# Fitting an antibody Fv to a response regulatory domain

A tryptophan sits on a strand of this target, a response regulatory domain-containing protein from Bacteroidota. Nearby lie a histidine, several acidic residues and a helix bearing phenylalanine and methionine side chains.

Target sequence: MNMSSELKLENFNWSNKKILIAEDEDSNFRFLEMVLMRTSVKIFWAHDGIEAIKLAKLHNPDLILMDIKMPNMDGLEATREIKKFLPDVHIIAQTAFATENDEKLSFEAGCSDYLSKPIRAKKIIEVVSKYFE

Starting antibody Fv: VH: QVQLQESGPGLVKPSETLSLTCTVSGYSITDGNNINWIRQPFGKGLEWMGYIVIEGLTLFNPSLKNRVTISRDTSKNQFSLKLSSVTAADTAVYYCARVRRSGKLEYWGQGTTVTVSS VL: DIQMTQSPSSLSASVGDRVTITCRASQDIYGYLNWYQQKPGKAPKLLIYYADKLQSGVPSRFSGSGSGTDYTFTISSLQPEDIATYFCQQYRGGYNTFGGGTKLEIK

Co-folded model of the target and the binder:
């Protein structure tokens, strides 16, 4: 794979794609939204894990960015539930700790990849592009 | 307790720049918060001016035609608003407000009145 | 940009009345809408979030409903302390837009 360090936000057009972002902190969500909206991707916002399940059913997203630590229902539990009805959806975990155990638990729940906090704009595009081609 | 307090000159001359400060206590602004500036002309509705979020990213109301700047000073735990080229139409009460979750403007400053003399 | 049309701009009602205020968005906002109460000389106070969720400490006579572009705020039995101006706020897409406000007066 040719991983260019010059991947630019404006180089991608994802206008036919849908991303669901499960993130309870408004500031974190707005950062992700600002980075991704330059690609014209359609973005849905889930404020917790229960809402993530609901919106995944309703909108059939192509990819999910899932914060693992959320109130009411954590992201791993939400991931397991979503994979029951969308087994092929790519779910990318957002984690504050990239320990070996946290990574293992994310993949066991059904995540395809992860992003370590603090998340960099370039890293978001790199990871998402793997699943959008 | 989280508190926000607006401060700045109460009177600004037309064509000059309005400059306000939002002083934050009860948390460190380095923790990445969504701080909004909202204004309300006398007897009128609320107008969202913009916000600043983590990494210093900003988004502004397009209706303000690039007259707005929002910034932060982490050493003073403060956010700042600048509005350039003011007119009498910019006379309003100015609020800073914090969002944590669900787009909720839960924490508001008391507001500060700015008059643009015509 | 998403525009919010709030109606009515003012209304007068008696204690005990059911009061209804509406906000209409120029495009689908997916329930990303909050309702605020503002008393004279004070900052707005959040009452309802995410279209229909009651904020902690807010009396149950206040409620919200709606989806898509059409949202409704209701006071089931108006109380004297409910004299205020009420605003909706949409927050889809990062841009925040307030409705024009509804000034509520009692008798």
């Amino acid at each position: 794979m040719n991983m260019s360090s010059e991947l630019k936000l404006e180089n991608f057009n994802w206008s036919n794609k849908k991303i669901l972002i499960a993130e309870d902190e408004d500031s974190n969500f707005r950062f992700l939204e600002m980075v991704l909206m330059r690609t014209s991707v359609k973005i849905f916002w889930a404020h917790d894990g229960i809402e993530a399940i609901k919106l995944a059913k309703l909108h059939n997203p192509d990819l999910i960015l899932m914060d693992i630590k959320m109130p009411n229902m954590d992201g791993l539990e939400a991931t397991r539930e979503i994979k029951k009805f969308l087994p092929d959806v790519h779910i990318i975990a957002q984690t504050a700790f990239a320990t070996e155990n946290d990574e293992k638990l994310s993949f066991e729940a059904g995540c395809s990849d992860y992003l370590s906090k603090p998340i960099r704009a370039k890293k978001i595009i790199e990871v998402v592009s793997k699943y959008f081609e | 307790q989280v508190q926000l307090q607006e401060s700045g000159p109460g009177l600004v001359k037309p064509s000059e720049t309005l400059s306000l400060t939002c002083t934050v206590s009860g948390y460190s602004i380095t923790d990445g918060n969504n701080i909004n500036w909202i204004r309300q002309p006398f007897g009128k509705g609320l107008e969202w001016m913009g916000y600043i979020v983590i990494e210093g990213l900003t988004l502004f109301n397009p209706s303000l035609k690039n007259r707005v700047t929002i910034s932060r000073d982490t050493s003073k735990n403060q956010f700042s608003l600048k509005l350039s080229s003011v007119t009498a139409a910019d006379t309003a009460v100015y609020y800073c407000a914090r969002v944590r979750r669900s787009g909720k403007l839960e924490y508001w400053g008391q507001g500060t009145t700015v008059t643009v003399s015509s | 940009d998403i525009q919010m049309t709030q109606s009515p701009s003012s209304l007068s009602a008696s204690v005990g009345d059911r009061v209804t205020i509406t906000c209409r968005a120029s495009q689908d906002i997916y329930g990303y809408l909050n309702w605020y109460q503002q008393k004279p000389g004070k900052a707005p106070k959040l009452l309802i979030y995410y279209a229909d969720k009651l904020q902690s400490g807010v009396p149950s006579r206040f409620s919200g409903s709606g989806s898509g572009t059409d949202y409704t705020f209701t006071i089931s039995s108006l109380q004297p302390e409910d004299i205020a101006t009420y605003f909706c706020q949409q927050y889809r897409g990062g841009y925040n837009t307030f409705g024009g406000g509804t000034k509520l007066e009692i008798k």

Every structure and binding outcome here comes from computation rather than experiment. Numbering runs sequentially along each chain. Binder residues are marked heavy or light, and all others belong to the target. Each variant is compared with the parent, the best design up to that point.

## The CDR3 loops and light-chain tyrosines

Should heavy V99S + light Y50N + light G93R be considered a predicted downgrade from the parent? Yes, a large one. In the parent, heavy Val99 rests against Asp26, light Tyr50 lies against His47 and hydrogen-bonds to Glu51, and light Gly93 grazes Arg30 and Glu33. The variant cannot be placed reliably on the target. Shrinking contact residues or crowding Arg30 with another positive charge could each be responsible.

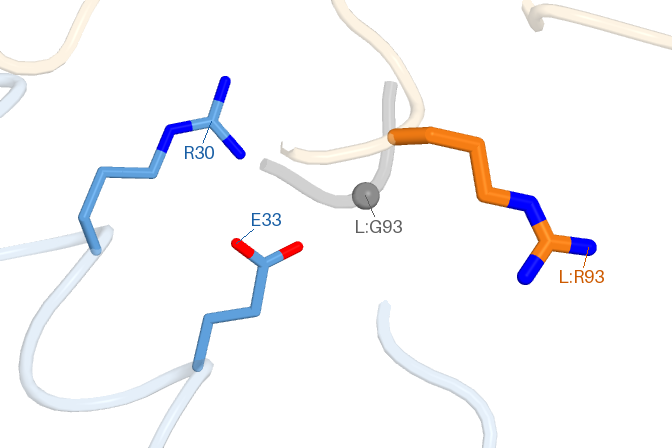
Light G93R near Arg30 and Glu33, overlaid on the parent's pose, with the old side chain gray, the new one orange and target residues blue. In every panel, a dashed line is a polar contact in that particular model; the text goes by what most predictions agree on, which may be fewer bonds.

Would light Y32I be expected to raise or lower binding? Lower it, most likely by a lot. Light Tyr32, in CDR1, stacks against Trp45 and His47 and hydrogen-bonds to the Trp45 backbone. Isoleucine has neither a flat ring nor a hydroxyl, which probably explains why no dependable pose emerges.

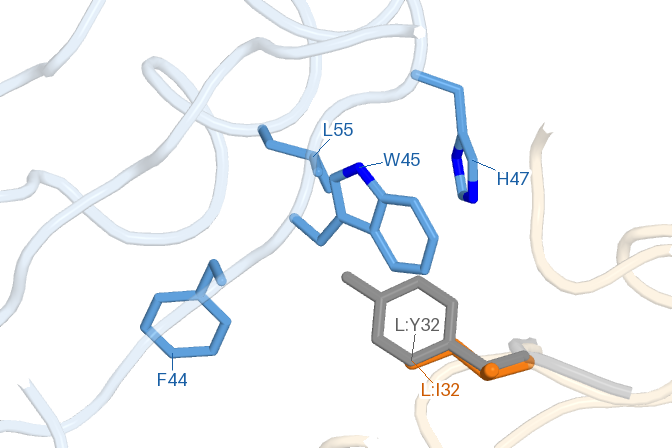
Light Y32I overlaid on the parent's pose, beside Phe44, Trp45, His47 and Leu55.

If heavy S102R were built, would it be predicted to beat the parent? Most likely, yes. Heavy Ser102, in CDR3, touches only His47. Arginine keeps that contact, forms salt bridges with Asp48 and Glu51, and adds a backbone hydrogen bond to Asp26. Its reach and positive charge appear to outweigh heavy Asn34 losing hold of Asp26. This variant becomes the parent.

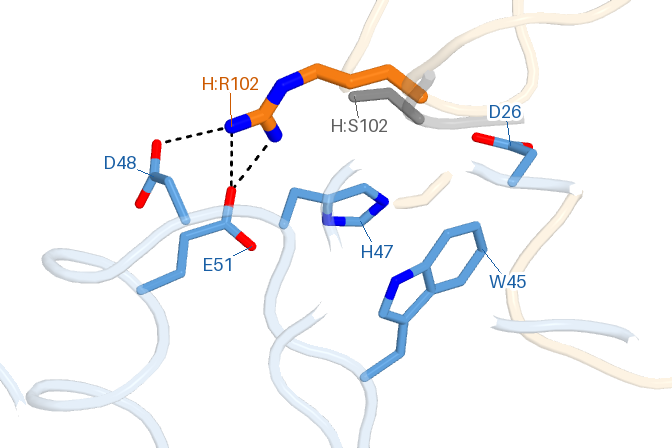
Heavy S102R with Asp26, Trp45, His47, Asp48 and Glu51.

## Along the target helix

True or false: heavy T58F changes predicted binding very little. False; it deteriorates. Heavy Thr58, in CDR2, only brushes Met34, and phenylalanine finds no lasting partner. Light Tyr32 gains a hydrogen bond to Glu51, but heavy Val53 leaves Ser27 and Arg30, and heavy Ile54 loses its backbone bond to Ser27. The bulky ring may disturb its own loop.

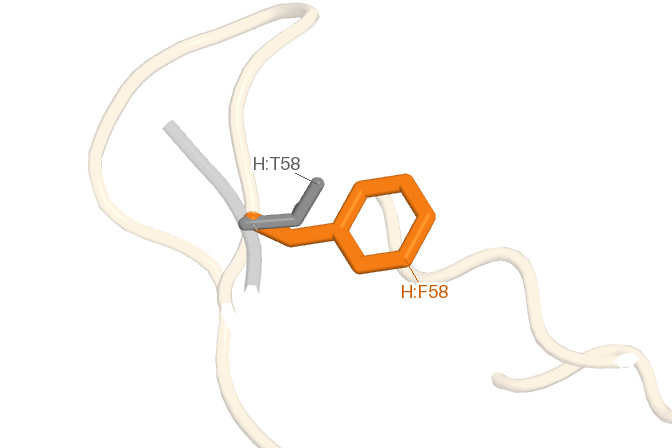
Heavy T58F, with no target residue near enough to be drawn.

True or false: heavy G32V + heavy G103N + light Y91F would favor binding in the model. False; it would strongly disfavor it. In the parent, heavy Gly32 and heavy Gly103 hydrogen-bond through their backbones to Ser27 and Asp26, respectively. Light Tyr91 bonds through its backbone to Arg30 and lies against Trp45 and His47. The variant has no trustworthy pose. Replacing glycines may strain the loops, but no single substitution can be blamed.

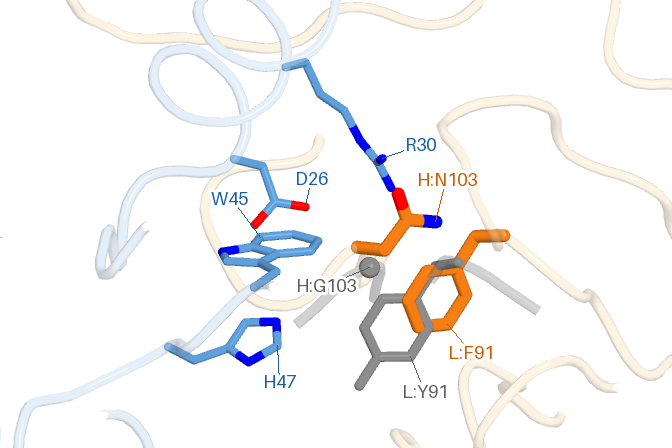
Light Y91F and heavy G103N among Asp26, Arg30, Trp45 and His47.

Is light G94N predicted to bind worse? No, better. Light Gly94, in CDR3, makes a backbone hydrogen bond to Glu33, whereas asparagine merely skims Arg30, Glu33 and Met37. That does not explain the gain. A small loop shift might, since light Arg92 now hydrogen-bonds to the Ile43 backbone. The substitution is carried forward.

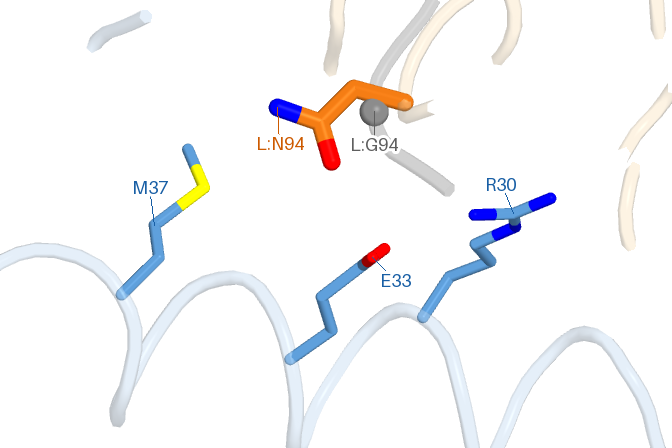
Light G94N beside Arg30, Glu33 and Met37.

Does heavy G32N count as a predicted downgrade? No, it is essentially a lateral move. Heavy Gly32, in CDR1, now scarcely reaches Ser27. Asparagine hydrogen-bonds to Ser27 and Asn28 and touches Glu25, as does heavy Arg101. Such bonds may do little more than replace those made with water. The parent stays.

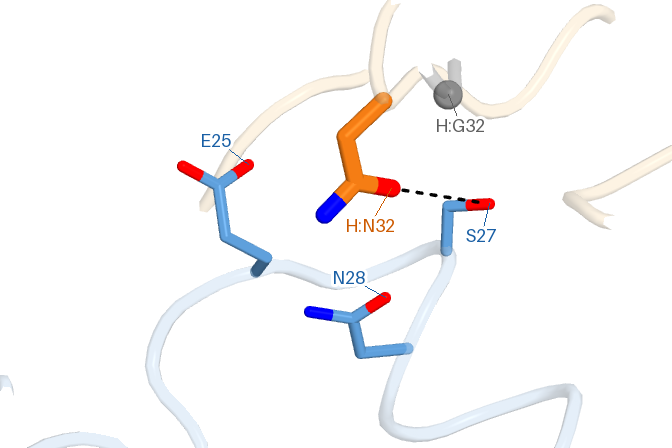
Heavy G32N with Glu25, Ser27 and Asn28.

## The acidic loops and the strand edge

Would heavy Y51R + heavy R100I + heavy R102G be expected to raise or lower binding? Lower it, and sharply. In the parent, heavy Tyr51 leans on Arg30, heavy Arg100 pairs with Glu25 and bonds backbone to backbone with Asp26, and heavy Arg102 engages Asp26, His47, Asp48 and Glu51. No convincing pose remains. Stripping positive charge from the acidic patch while adding it beside Arg30 is a plausible cause.

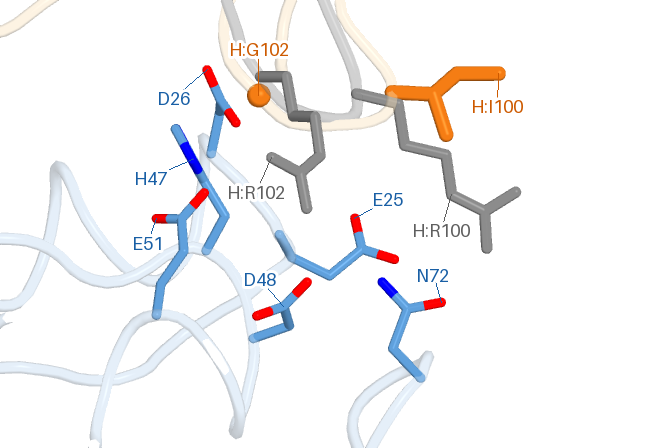
Heavy R102G and heavy R100I overlaid on the parent's pose, near Glu25, Asp26, His47, Asp48 and Glu51.

Assuming heavy E55K + heavy R101K + light Y32Q were built, would it outdo the parent? Probably not; it is predicted to fall short. Heavy Lys55 touches Phe31 as the glutamate did. Heavy Lys101 keeps the arginine's salt bridge to Asp24 but not to Glu25. Light Gln32 retains His47 and gives up Trp45, while heavy Arg102 loses its bonds to His47 and Glu51. The missing tyrosine is a suspect, given light Y32I, though it is not isolated here.

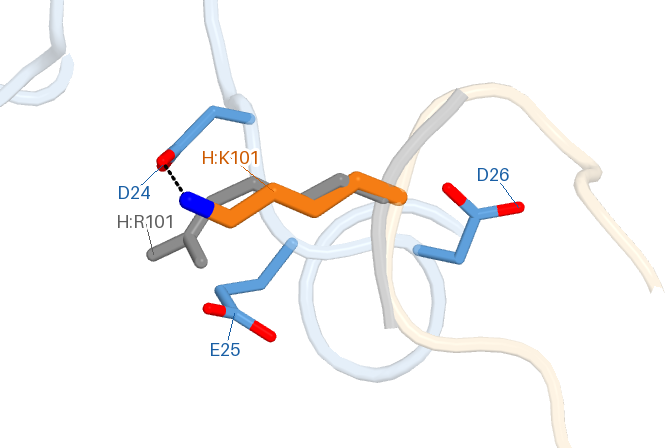
Heavy R101K beside Asp24, Glu25 and Asp26.

True or false: heavy L57Q + heavy L59F + light Y32P barely alters expected binding. False; it deteriorates severely. In the parent, heavy Leu57 nestles against Met3, Phe31 and Met34, heavy Leu59 touches Met1, and light Tyr32 holds Trp45 and His47. The variant has no reliable placement. Losing the tyrosine could suffice, and polar glutamine probably suits the greasy patch poorly.

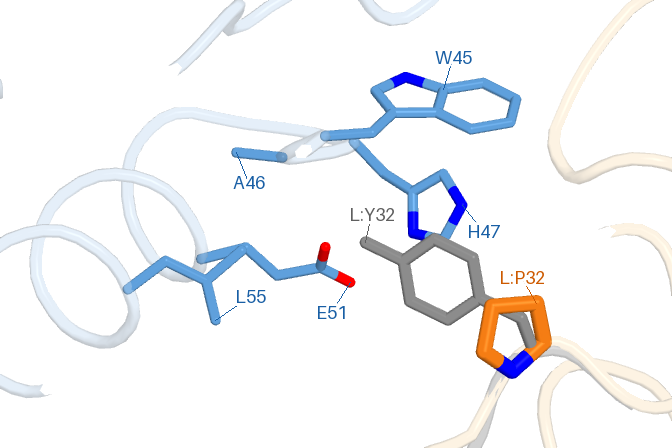
Light Y32P overlaid on the parent's pose, near Trp45, Ala46, His47, Glu51 and Leu55.

True or false: light R92E would be expected to favor binding. False; it would disfavor it. Light Arg92 hydrogen-bonds to the Ile43 backbone, but glutamate only grazes Arg30. His47 also loses its contact with light Tyr50 and its hydrogen bonds to heavy Arg102 and light Tyr91. Glutamate, a poor hydrogen-bond donor, probably cannot anchor this loop to the strand.

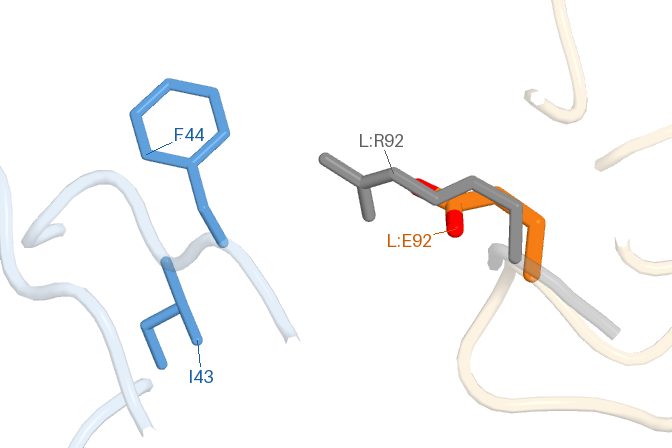
Light R92E next to Ile43 and Phe44.

Is light Y30H going to bind worse in the model? No, about equally. Light Tyr30, in CDR1, rests on His59, which the smaller histidine hardly reaches. The salt bridge from heavy Arg102 to Glu51 also drops out, yet neither loss registers overall. The parent is kept.

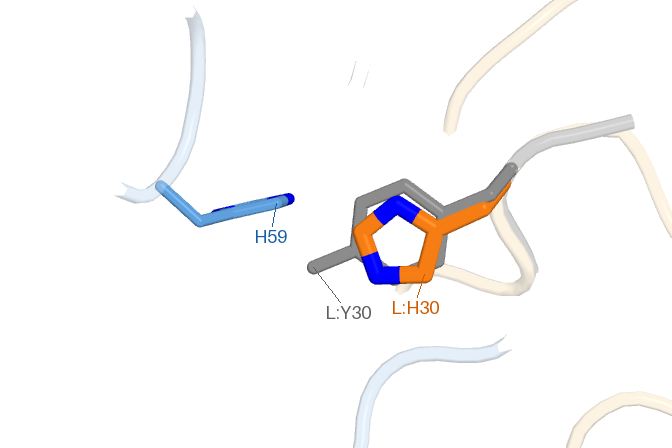
Light Y30H beside His59.

## The heavy CDR2 loop and its neighbors

Should heavy G32N + heavy V53I + light N94Y be considered a predicted downgrade? No, a large upgrade. Heavy Asn32 hydrogen-bonds to Glu25 and Asn28, where glycine only brushed Ser27. Heavy Val53 touched just Ser27, while isoleucine also covers Arg30, Phe31 and Met34. Light Tyr94 settles against Glu33 and Met37, which asparagine skimmed.

Elsewhere, heavy Asn34 regains its bond to Asp26 and light Tyr30 engages Lys42. Heavy Ile54 gives up packing against Ser27 and Asn28, and heavy Glu55 leaves Phe31. Since heavy G32N alone was neutral, fuller coverage of the helix is a likely explanation, but the credit cannot be divided. All three substitutions enter the parent.

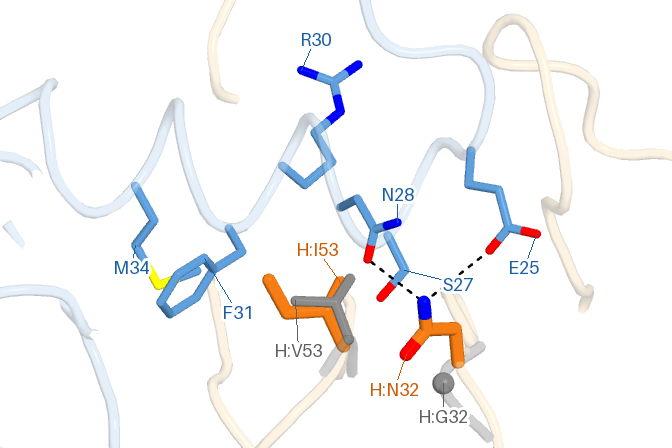
Heavy V53I and heavy G32N with Glu25, Ser27, Asn28, Arg30, Phe31 and Met34.

Would heavy F60S be expected to raise or lower binding? Neither; it would likely leave binding unchanged. Neither phenylalanine nor serine makes a persistent target contact from this CDR2 position, so there seems little to gain or lose. The parent stands.

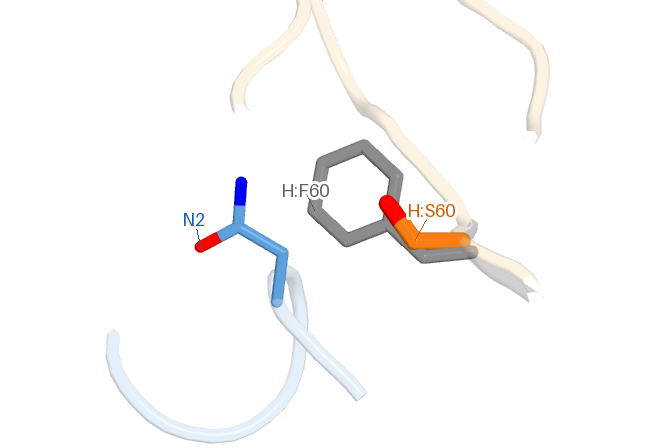
Heavy F60S with Asn2.

If heavy L57D + heavy F60V + light R92T were built, would it beat the parent? Probably not; it is predicted to fall far short. Heavy Asp57 hardly meets Phe31 and Met34, which leucine covered. Light Thr92 loses the bond to Ile43, and heavy position 60 remains out of contact. Heavy Arg102 regains its backbone bond to Asp26, but heavy Asn34 releases Asp26, heavy Ile54 leaves Phe31 and light Tyr50 leaves His47. A charge on the hydrophobic patch and the lost strand anchor may both contribute.

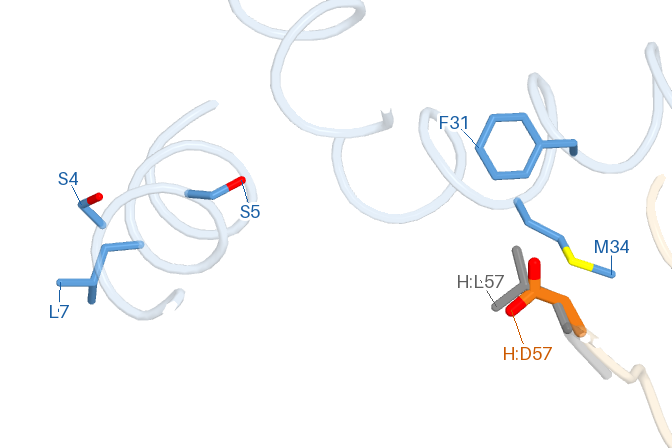
Heavy L57D near Ser4, Ser5, Leu7, Phe31 and Met34.

True or false: heavy Y51H + heavy L59F + heavy G103E changes computed binding very little. False; it worsens greatly. In the parent, heavy Tyr51 covers Arg30 and Met34, heavy Leu59 meets Met37, and heavy Gly103 bonds through its backbone to Asp26. No credible pose is found. Glutamate may crowd and repel Asp26, although the other substitutions could also be at fault.

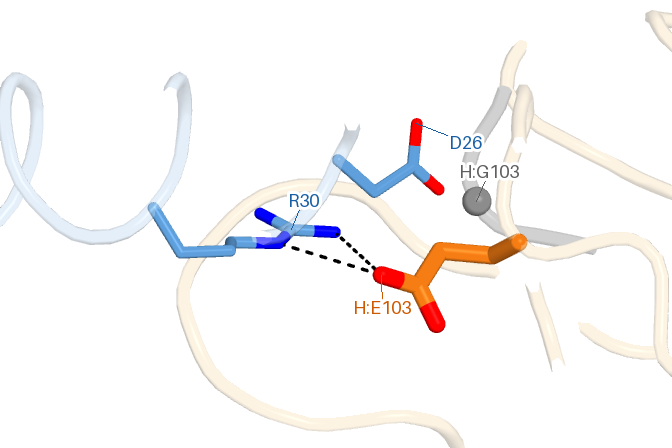
Heavy G103E with Asp26 and Arg30.

## What this target wants from a binder

The best design is the heavy G32N + heavy V53I + light N94Y variant, which also inherits heavy S102R. It is predicted to bind far better than the start, with a confidently modelled interface.

Final sequence: VH: QVQLQESGPGLVKPSETLSLTCTVSGYSITDNNNINWIRQPFGKGLEWMGYIIIEGLTLFNPSLKNRVTISRDTSKNQFSLKLSSVTAADTAVYYCARVRRRGKLEYWGQGTTVTVSS VL: DIQMTQSPSSLSASVGDRVTITCRASQDIYGYLNWYQQKPGKAPKLLIYYADKLQSGVPSRFSGSGSGTDYTFTISSLQPEDIATYFCQQYRGYYNTFGGGTKLEIK

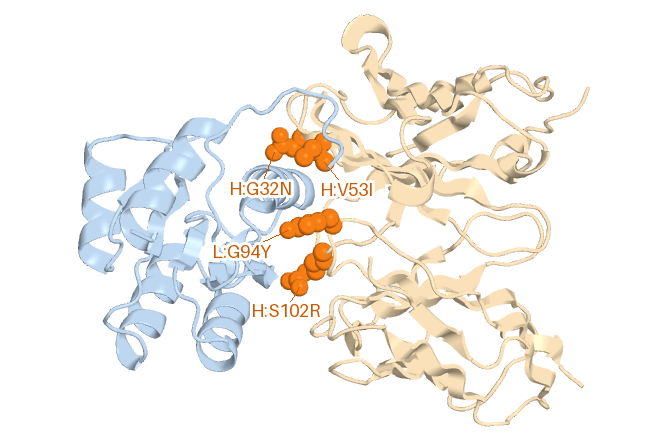
The whole final complex, with the target pale blue, the binder pale orange and side chains that differ from the start as orange spheres.

Around Trp45 and His47, the predictions favor tyrosines, most clearly light Tyr32, accompanied by light Tyr50 and light Tyr91. They favor long, positive side chains at the acidic residues: heavy Arg102 for Asp48 and Glu51, and heavy Arg101 for Asp24 and Glu25. Light Arg92 supplies a donor to the Ile43 backbone, while the backbones of heavy Arg100 and heavy Gly103 hold Asp26.

Along the helix, the predictions favor hydrophobic and aromatic cover for Phe31, Met34 and Met37, provided by heavy Tyr51, Ile53, Ile54, Leu57 and Leu59 and by light Tyr94. Heavy position 60 and light position 30 each tolerated the substitution tried there alone.

The predictions argue against replacing light Tyr32, putting glutamate at light position 92 or adding a bulky ring at heavy position 58. On weaker evidence, drawn only from combined substitutions, they also discourage polar residues at heavy position 57 and any side chain at heavy position 103.